# Mutating a nanobody against a Pedobacter helix-turn-helix protein

The target is a helix-turn-helix protein, possibly one domain of a larger chain, from an unclassified Pedobacter. All structures and binding effects here come from computation, not measurement.

Target: MDAKRIVAGNVKKYRLALGLSLRKFATISDCELSQITRIENGEVNTTVNTIFKLANALGIKPAQLLEE

Starting nanobody: EVQLVESGGGLVQPGGSLRLSCAASGVTSSNNAMGWFRQAPGKGREFVATHLRTRSFYRTNYADSVKGRFTISRDNAGNSVYLQMNSLRAEDTAVYYCLFVEDDEDDPGIVYQYWGQGTQVTVSS

The predicted pose of the binder on its target:
């Protein structure tokens, strides 16, 4: 299983569960919109720091973005 | 495909209780989230509560405005989600929508989102 695909799916799944647009999610996570888009498309090896930022914005633990 | 059927809405006095139900059929993945969002007249959709289920654990989240008053729960065998709403207030008046989100079994980068048709909750004297 590709780690980039796992993170992509989890980020998208949690974002949609919260009813957040890509633009609003980029704002609350303090990330560029293009970065969020690439992460959700599985195009990026997301750094640990970025995983923590995304998890905090989603209200979940960082480990949840890495679970299959 | 996943289909959602909501029930339990109605008219209730302030301070009263209601329990919303949403049954999901056609579910194919054990890793999914179900939740409730609401939309009051003239306002945007807002998050209420969500229940994430994975193979090894579950997690609930609540909007600050409903913490301590609403409880989300889930029947894993029936793929149903419930929202127990206590101490209801006028500002809880809205159409409540059930949400189901799952990833593709073969490609977790692909995510599917499904919404119910909504159930009206009215809190009025």
């Amino acid at each position: 299983m590709d780690a980039k695909r796992i993170v992509a799916g989890n980020v998208k799944k949690y974002r949609l569960a919260l009813g957040l647009s890509l633009r609003k999610f980029a704002t609350i996570s303090d990330c560029e919109l293009s970065q969020i888009t690439r992460i959700e498309n599985g195009e990026v090896n997301t750094t640990v720091n970025t995983i923590f930022k995304l998890a905090n914005a989603l209200g979940i633990k960082p480990a949840q973005l890495l679970e299959e | 495909e996943v289909q959602l059927v909501e029930s339990g809405g109605g008219l209730v006095q302030p301070g009263g209780s209601l329990r919303l139900s949403c049954a999901a059929s056609g579910v194919t993945s054990s890793n999914n989230a179900m939740g409730w969002f609401r939309q009051a007249p003239g306002k945007g959709r807002e998050f209420v509560a969500t229940h994430l289920r994975t193979r090894s654990f579950y997690r609930t989240n609540y909007a600050d405005s409903v913490k301590g008053r609403f409880t989300i729960s889930r029947d894993n065998a029936g793929n149903s989600v419930y929202l127990q709403m206590n101490s209801l207030r006028a500002e809880d008046t809205a159409v409540y929508y059930c949400l189901f989100v799952e990833d593709d079994e073969d490609d977790p980068g692909i995510v599917y989102q499904y919404w119910g048709q909504g159930t009206q909750v009215t809190v009025s004297s």

Residues are numbered sequentially along each chain, not by an antibody scheme.

The nanobody's CDR3 lies along a target helix: D107 and D103 form salt bridges with target R5 and K13, while P108, V111 and V101 pack along the stretch from target M1 to L16. Framework F37 and F47 cover target L18. In CDR2, L52 meets target Y14 and F57 meets target Q64.

Each trial mutates the parent, the best binder so far.

## Trial 1: L52Y, F57I, D107L

Problem: What do these mutations do to binding?

Solution: Predicted binding holds steady, so the parent stays. Y52 keeps target Y14, adds I60 and hydrogen-bonds to the L58 backbone, while I57 adds target K61. L107 loses the salt bridge to target R5. Gains and losses may cancel.

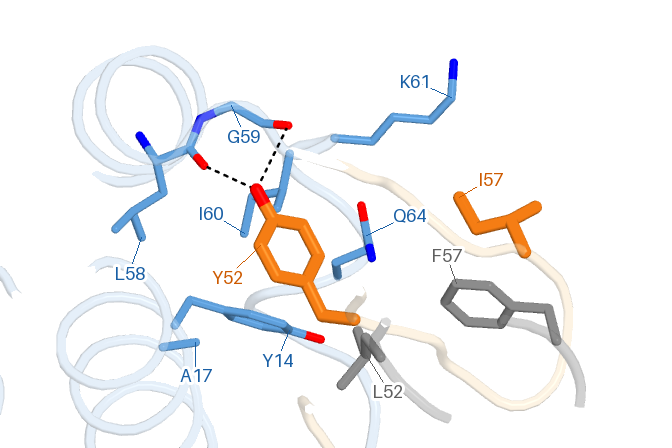
L52Y and F57I near target Y14, I60 and Q64, with old side chains gray, new ones orange and target residues blue. Throughout, dashed lines are the polar contacts of just the one model drawn; a bond that most other predictions lack is treated as absent in the text.

## Trial 2: N31P, L52Q

Problem: Could you tell me whether this pair is likely to hurt the interaction?

Solution: Yes, severely, by prediction, and it is dropped. No reliable pose emerges. Proline cannot make N31's hydrogen bond to the target E68 backbone, and glutamine puts a polar group where leucine meets target Y14. Either could be responsible.

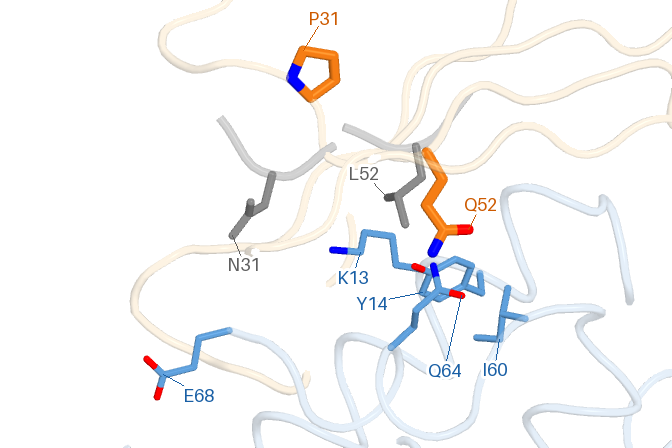
L52Q and N31P laid onto the parent's pose, near target Y14 and E68.

## Trial 3: L52I, G109A

Problem: Good idea or bad idea for binding?

Solution: Good idea: predicted affinity rises, and this becomes the parent. I52 still rests on target Y14. Where G109 only grazes the target, A109 packs against R5 and forms a backbone-to-backbone hydrogen bond with it. Alanine may steady the loop, though the two mutations' effects cannot be separated.

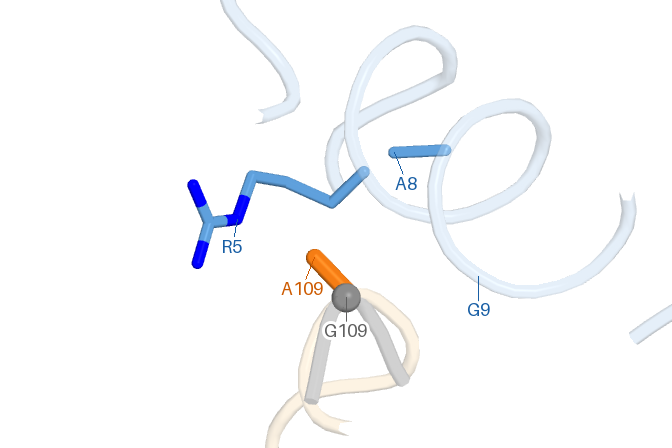
G109A beside target R5, A8 and G9.

## Trial 4: T54V, V101M, P108I

Problem: Is this version a better binder than the parent?

Solution: No, it is predicted to be far poorer and is discarded. Its placement is uncertain. Valine lacks the hydroxyl that bonds T54 to target E67, methionine lengthens the side chain against target K13, and isoleucine replaces the rigid ring on target M1, R5 and I6.

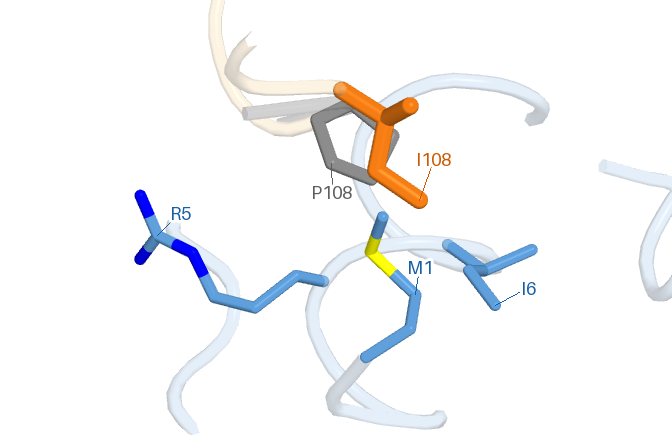
P108I laid onto the parent's pose, beside target M1, R5 and I6.

## Trial 5: P108D, Q113L

Problem: Does this variant weaken or strengthen the association?

Solution: It greatly weakens the modelled association, so the parent stands. No dependable pose is found. Q113 only brushes target L16 in the parent, making P108 the likelier culprit: a charged aspartate is a poor substitute against nonpolar target M1 and I6.

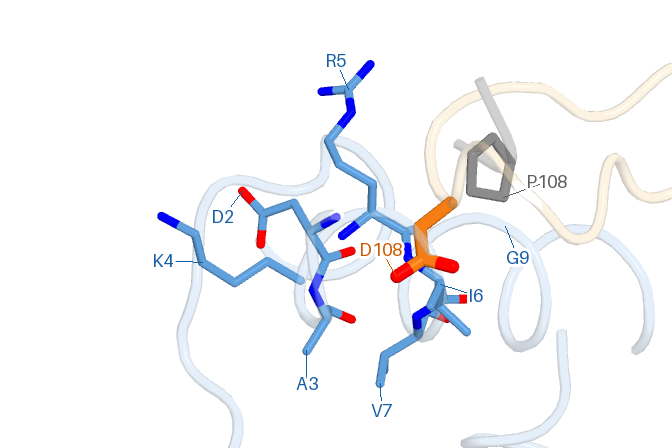
P108D laid onto the parent's pose, near target R5 and I6.

## Trial 6: D103Q

Problem: What does D103Q do to binding?

Solution: Nothing notable is predicted, and the parent stays. The salt bridge to target K13 gives way to hydrogen bonds with N10 and K13, plus packing on G9 and K13, while a few contacts elsewhere lapse. A negative charge seems dispensable here.

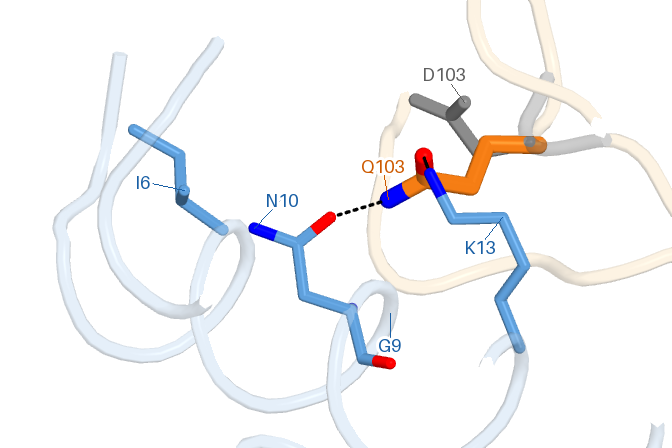
D103Q among target G9, N10 and K13.

## Trial 7: D107T, P108I, V111G

Problem: Are these mutations likely to hurt the interaction?

Solution: Yes, a large loss is predicted, and they are rejected. The variant has no trustworthy pose. It removes the charge facing target R5, the proline, and the valine lying on target G9, K12 and K13, so no single cause stands out.

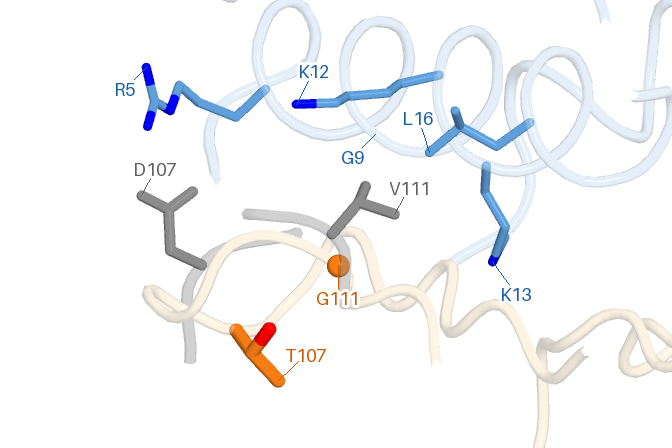
V111G and D107T laid onto the parent's pose, near target R5, G9 and K12.

## Trial 8: I52L, S56T, A109G

Problem: Good move or bad move for binding?

Solution: Bad move: predicted binding drops, and the parent remains. L52 keeps target Y14, but G109 loses the backbone bond to target R5, and T56 loses serine's hydrogen bonds to target E67. Undoing trial 3 may explain the drop, with S56T possibly contributing.

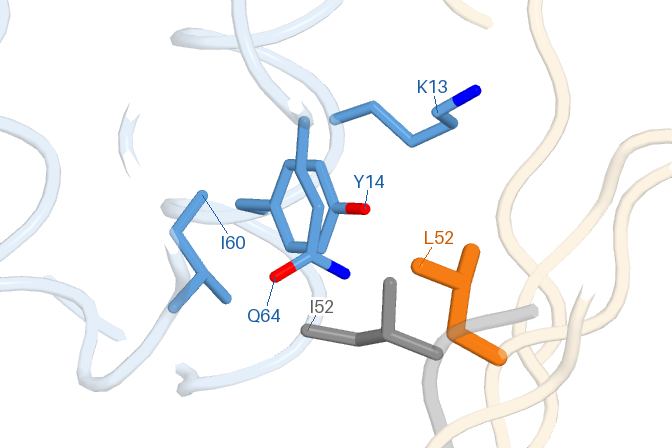
I52L near target Y14 and I60.

## Trial 9: F57W, R59K, D103Q

Problem: Would this version bind better than the parent?

Solution: Yes, it is the better predicted binder and becomes the parent. W57 keeps target Q64, gives up K61 and A63, reaches Y14 and hydrogen-bonds to E67, which phenylalanine's ring cannot do. K59 bonds to the target G59 backbone, without arginine's close approach to positively charged target K61. Q103 repeats its trial 6 contacts. Since it made little difference alone, the CDR2 pair probably supplies the gain.

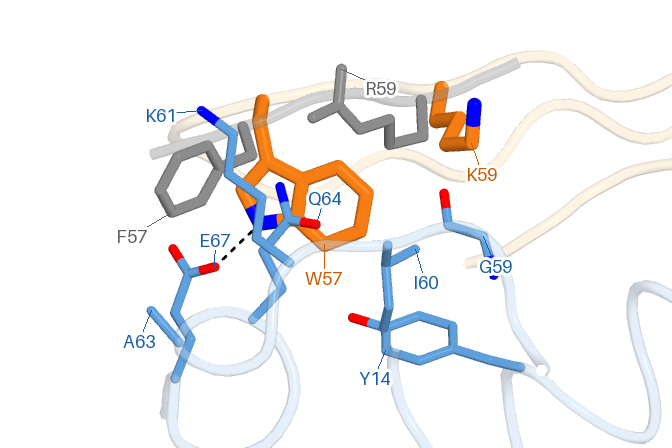
F57W and R59K near target Y14, G59, K61, Q64 and E67.

## Trial 10: S56G

Problem: Does S56G weaken or strengthen the association?

Solution: It weakens it in the model and is not kept. S56 hydrogen-bonds to target E67, whereas glycine makes no lasting contact. The missing hydroxyl is a likely cause, perhaps along with a looser loop.

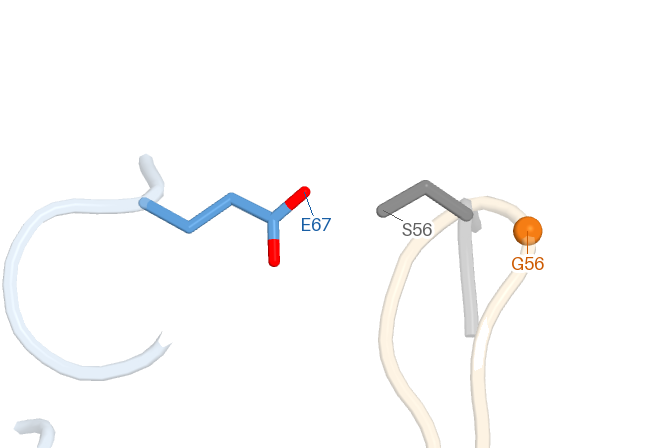
S56G beside target E67.

## Trial 11: A33V

Problem: What effect does A33V have on binding?

Solution: It strengthens predicted binding, giving a new parent. In CDR1, A33 hardly reaches target A17, while valine packs against both A17 and K13. Its two extra carbons appear to fill spare room, although binder L99 and V111 lose contact with those residues.

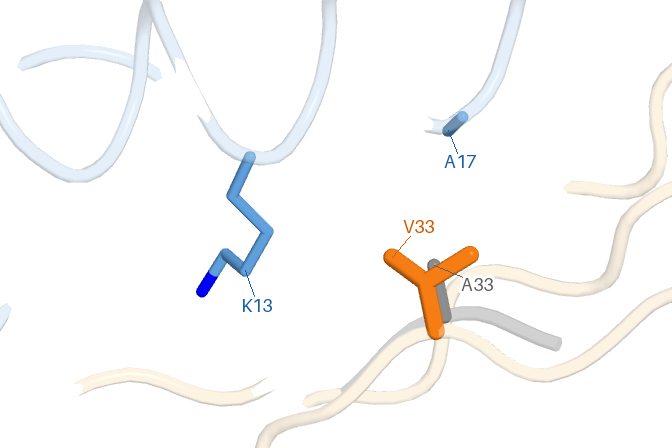
A33V against target K13 and A17.

## Trial 12: Q103R

Problem: Should we expect Q103R to hurt the interaction?

Solution: No, the computed interaction stays about the same, and Q103 is retained. Arginine keeps target G9 and hydrogen-bonds to N10, but trades the bond to K13 for a nearby like charge. Negative, neutral and positive side chains all seem tolerated here.

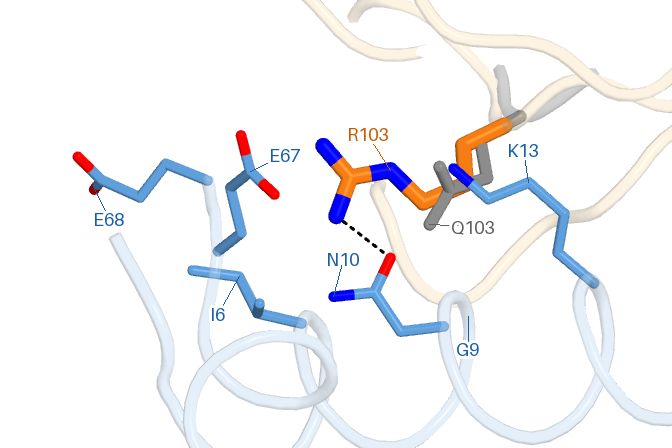
Q103R near target G9, N10 and K13.

## Trial 13: I52V

Problem: Is I52V a good idea or a bad one?

Solution: Neither: predicted binding holds steady, and I52 stays. The shorter valine loses target A17 but still packs on Y14, suggesting that the A17 contact adds little.

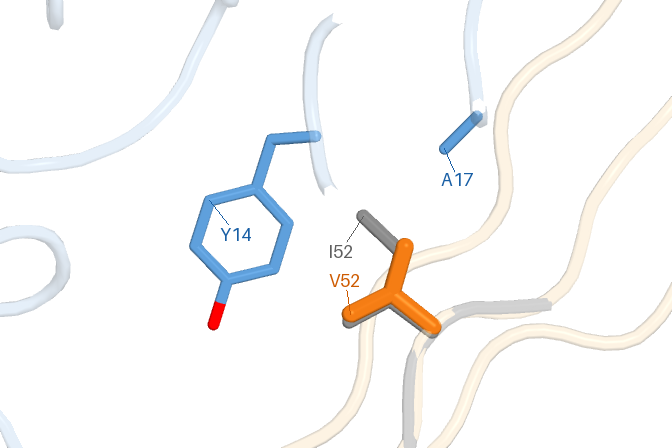
I52V beside target Y14 and A17.

## Trial 14: D107R, V111L

Problem: Does this version outdo the parent?

Solution: No, it is predicted to bind far more poorly and is set aside. No convincing pose forms. Arginine could repel target R5, and leucine may crowd the spot where valine fits against target G9 and K12.

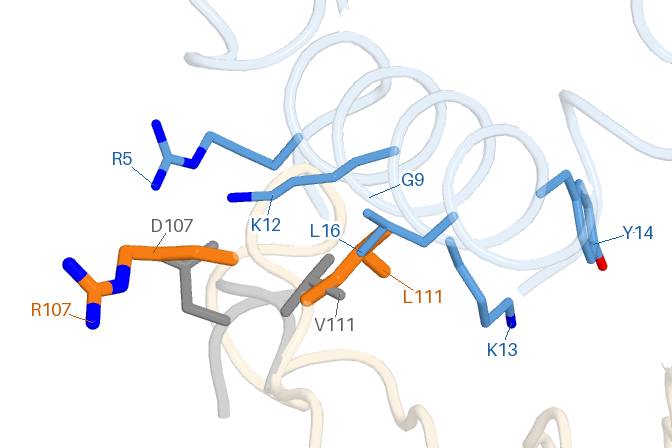
V111L and D107R laid onto the parent's pose, near target R5, G9 and K12.

## Trial 15: P108S, A109G

Problem: Is the association weaker or stronger with this pair?

Solution: Much weaker, by prediction, so the parent holds. The nanobody adopts a different pose, with S108 making no stable contact and G109 skimming target K24, T27 and I28. Both lose their hold on target R5, perhaps because the loop is now more flexible.

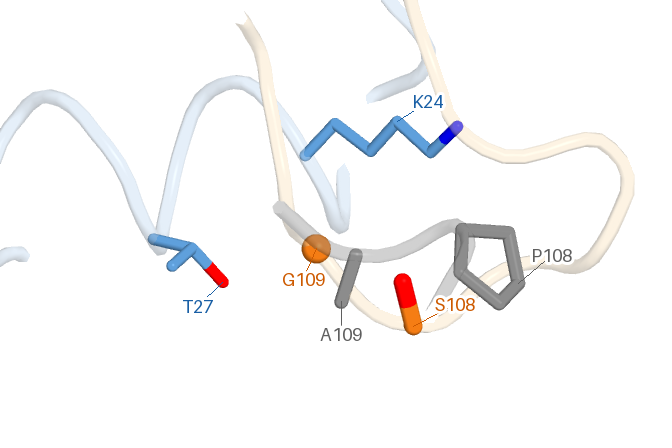
A109G and P108S, with the parent laid onto the new pose, near target K24 and T27.

## Trial 16: D106Q, A109I

Problem: What do these two mutations do to binding?

Solution: They sharply weaken predicted binding and are dropped. Position 106 loses only a faint touch on target M1. I109 packs on target R5, A8 and N41 but lacks the backbone bond to R5, and binder T50 and I52 lose target A17. Its bulk may displace the loop, though D106Q could also matter.

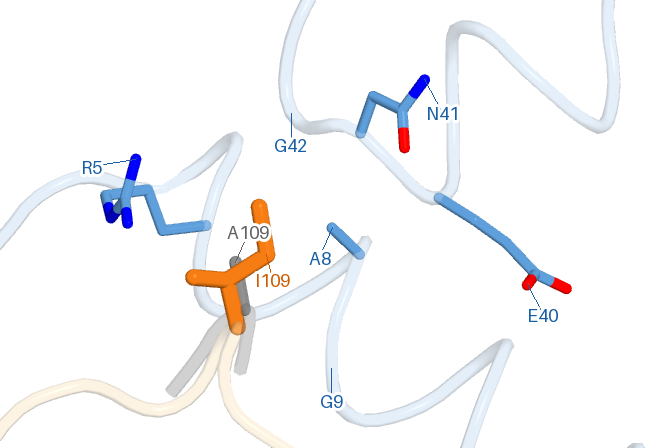
A109I near target R5, A8 and N41.

## What this target wants from a binder

The best design comes from trial 11. It carries A33V, L52I, F57W, R59K, D103Q and G109A, has a confidently modelled interface, and is predicted to bind far better than the start.

Final nanobody: EVQLVESGGGLVQPGGSLRLSCAASGVTSSNNVMGWFRQAPGKGREFVATHIRTRSWYKTNYADSVKGRFTISRDNAGNSVYLQMNSLRAEDTAVYYCLFVEQDEDDPAIVYQYWGQGTQVTVSS

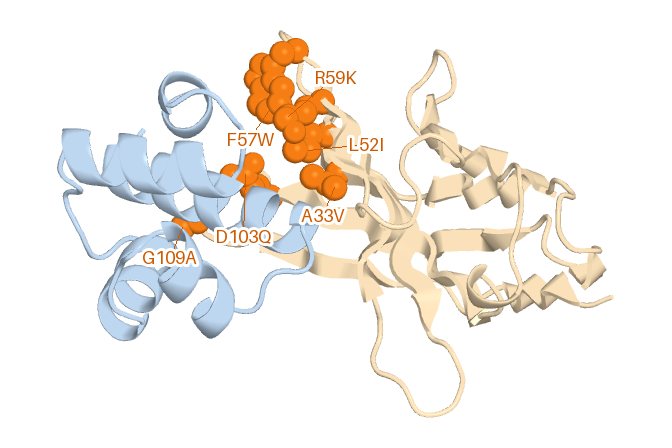
The final complex, with the target pale blue, the binder pale orange and side chains that differ from the start as orange spheres.

The predictions favor compact nonpolar side chains along the target helix: binder P108 on M1, R5 and I6, A109 bonded to the R5 backbone, V111 on G9 and K12, and V33 and V101 around K13. Framework F37 and F47 cover target G19 and L18.

In CDR2, they favor isoleucine or valine at 52 against target Y14, and serine at 56 bonded to target E67. Tryptophan at 57 and lysine at 59 are favored as a pair. Position 103 accepts varied polar residues. D107 complements target R5, though one variant loses that bridge without a net cost.

The predictions argue against glycine at 56. Replacing P108 or V111, putting glycine or isoleucine at 109, and reversing the charge at 107 also look risky, although each appears only alongside other mutations.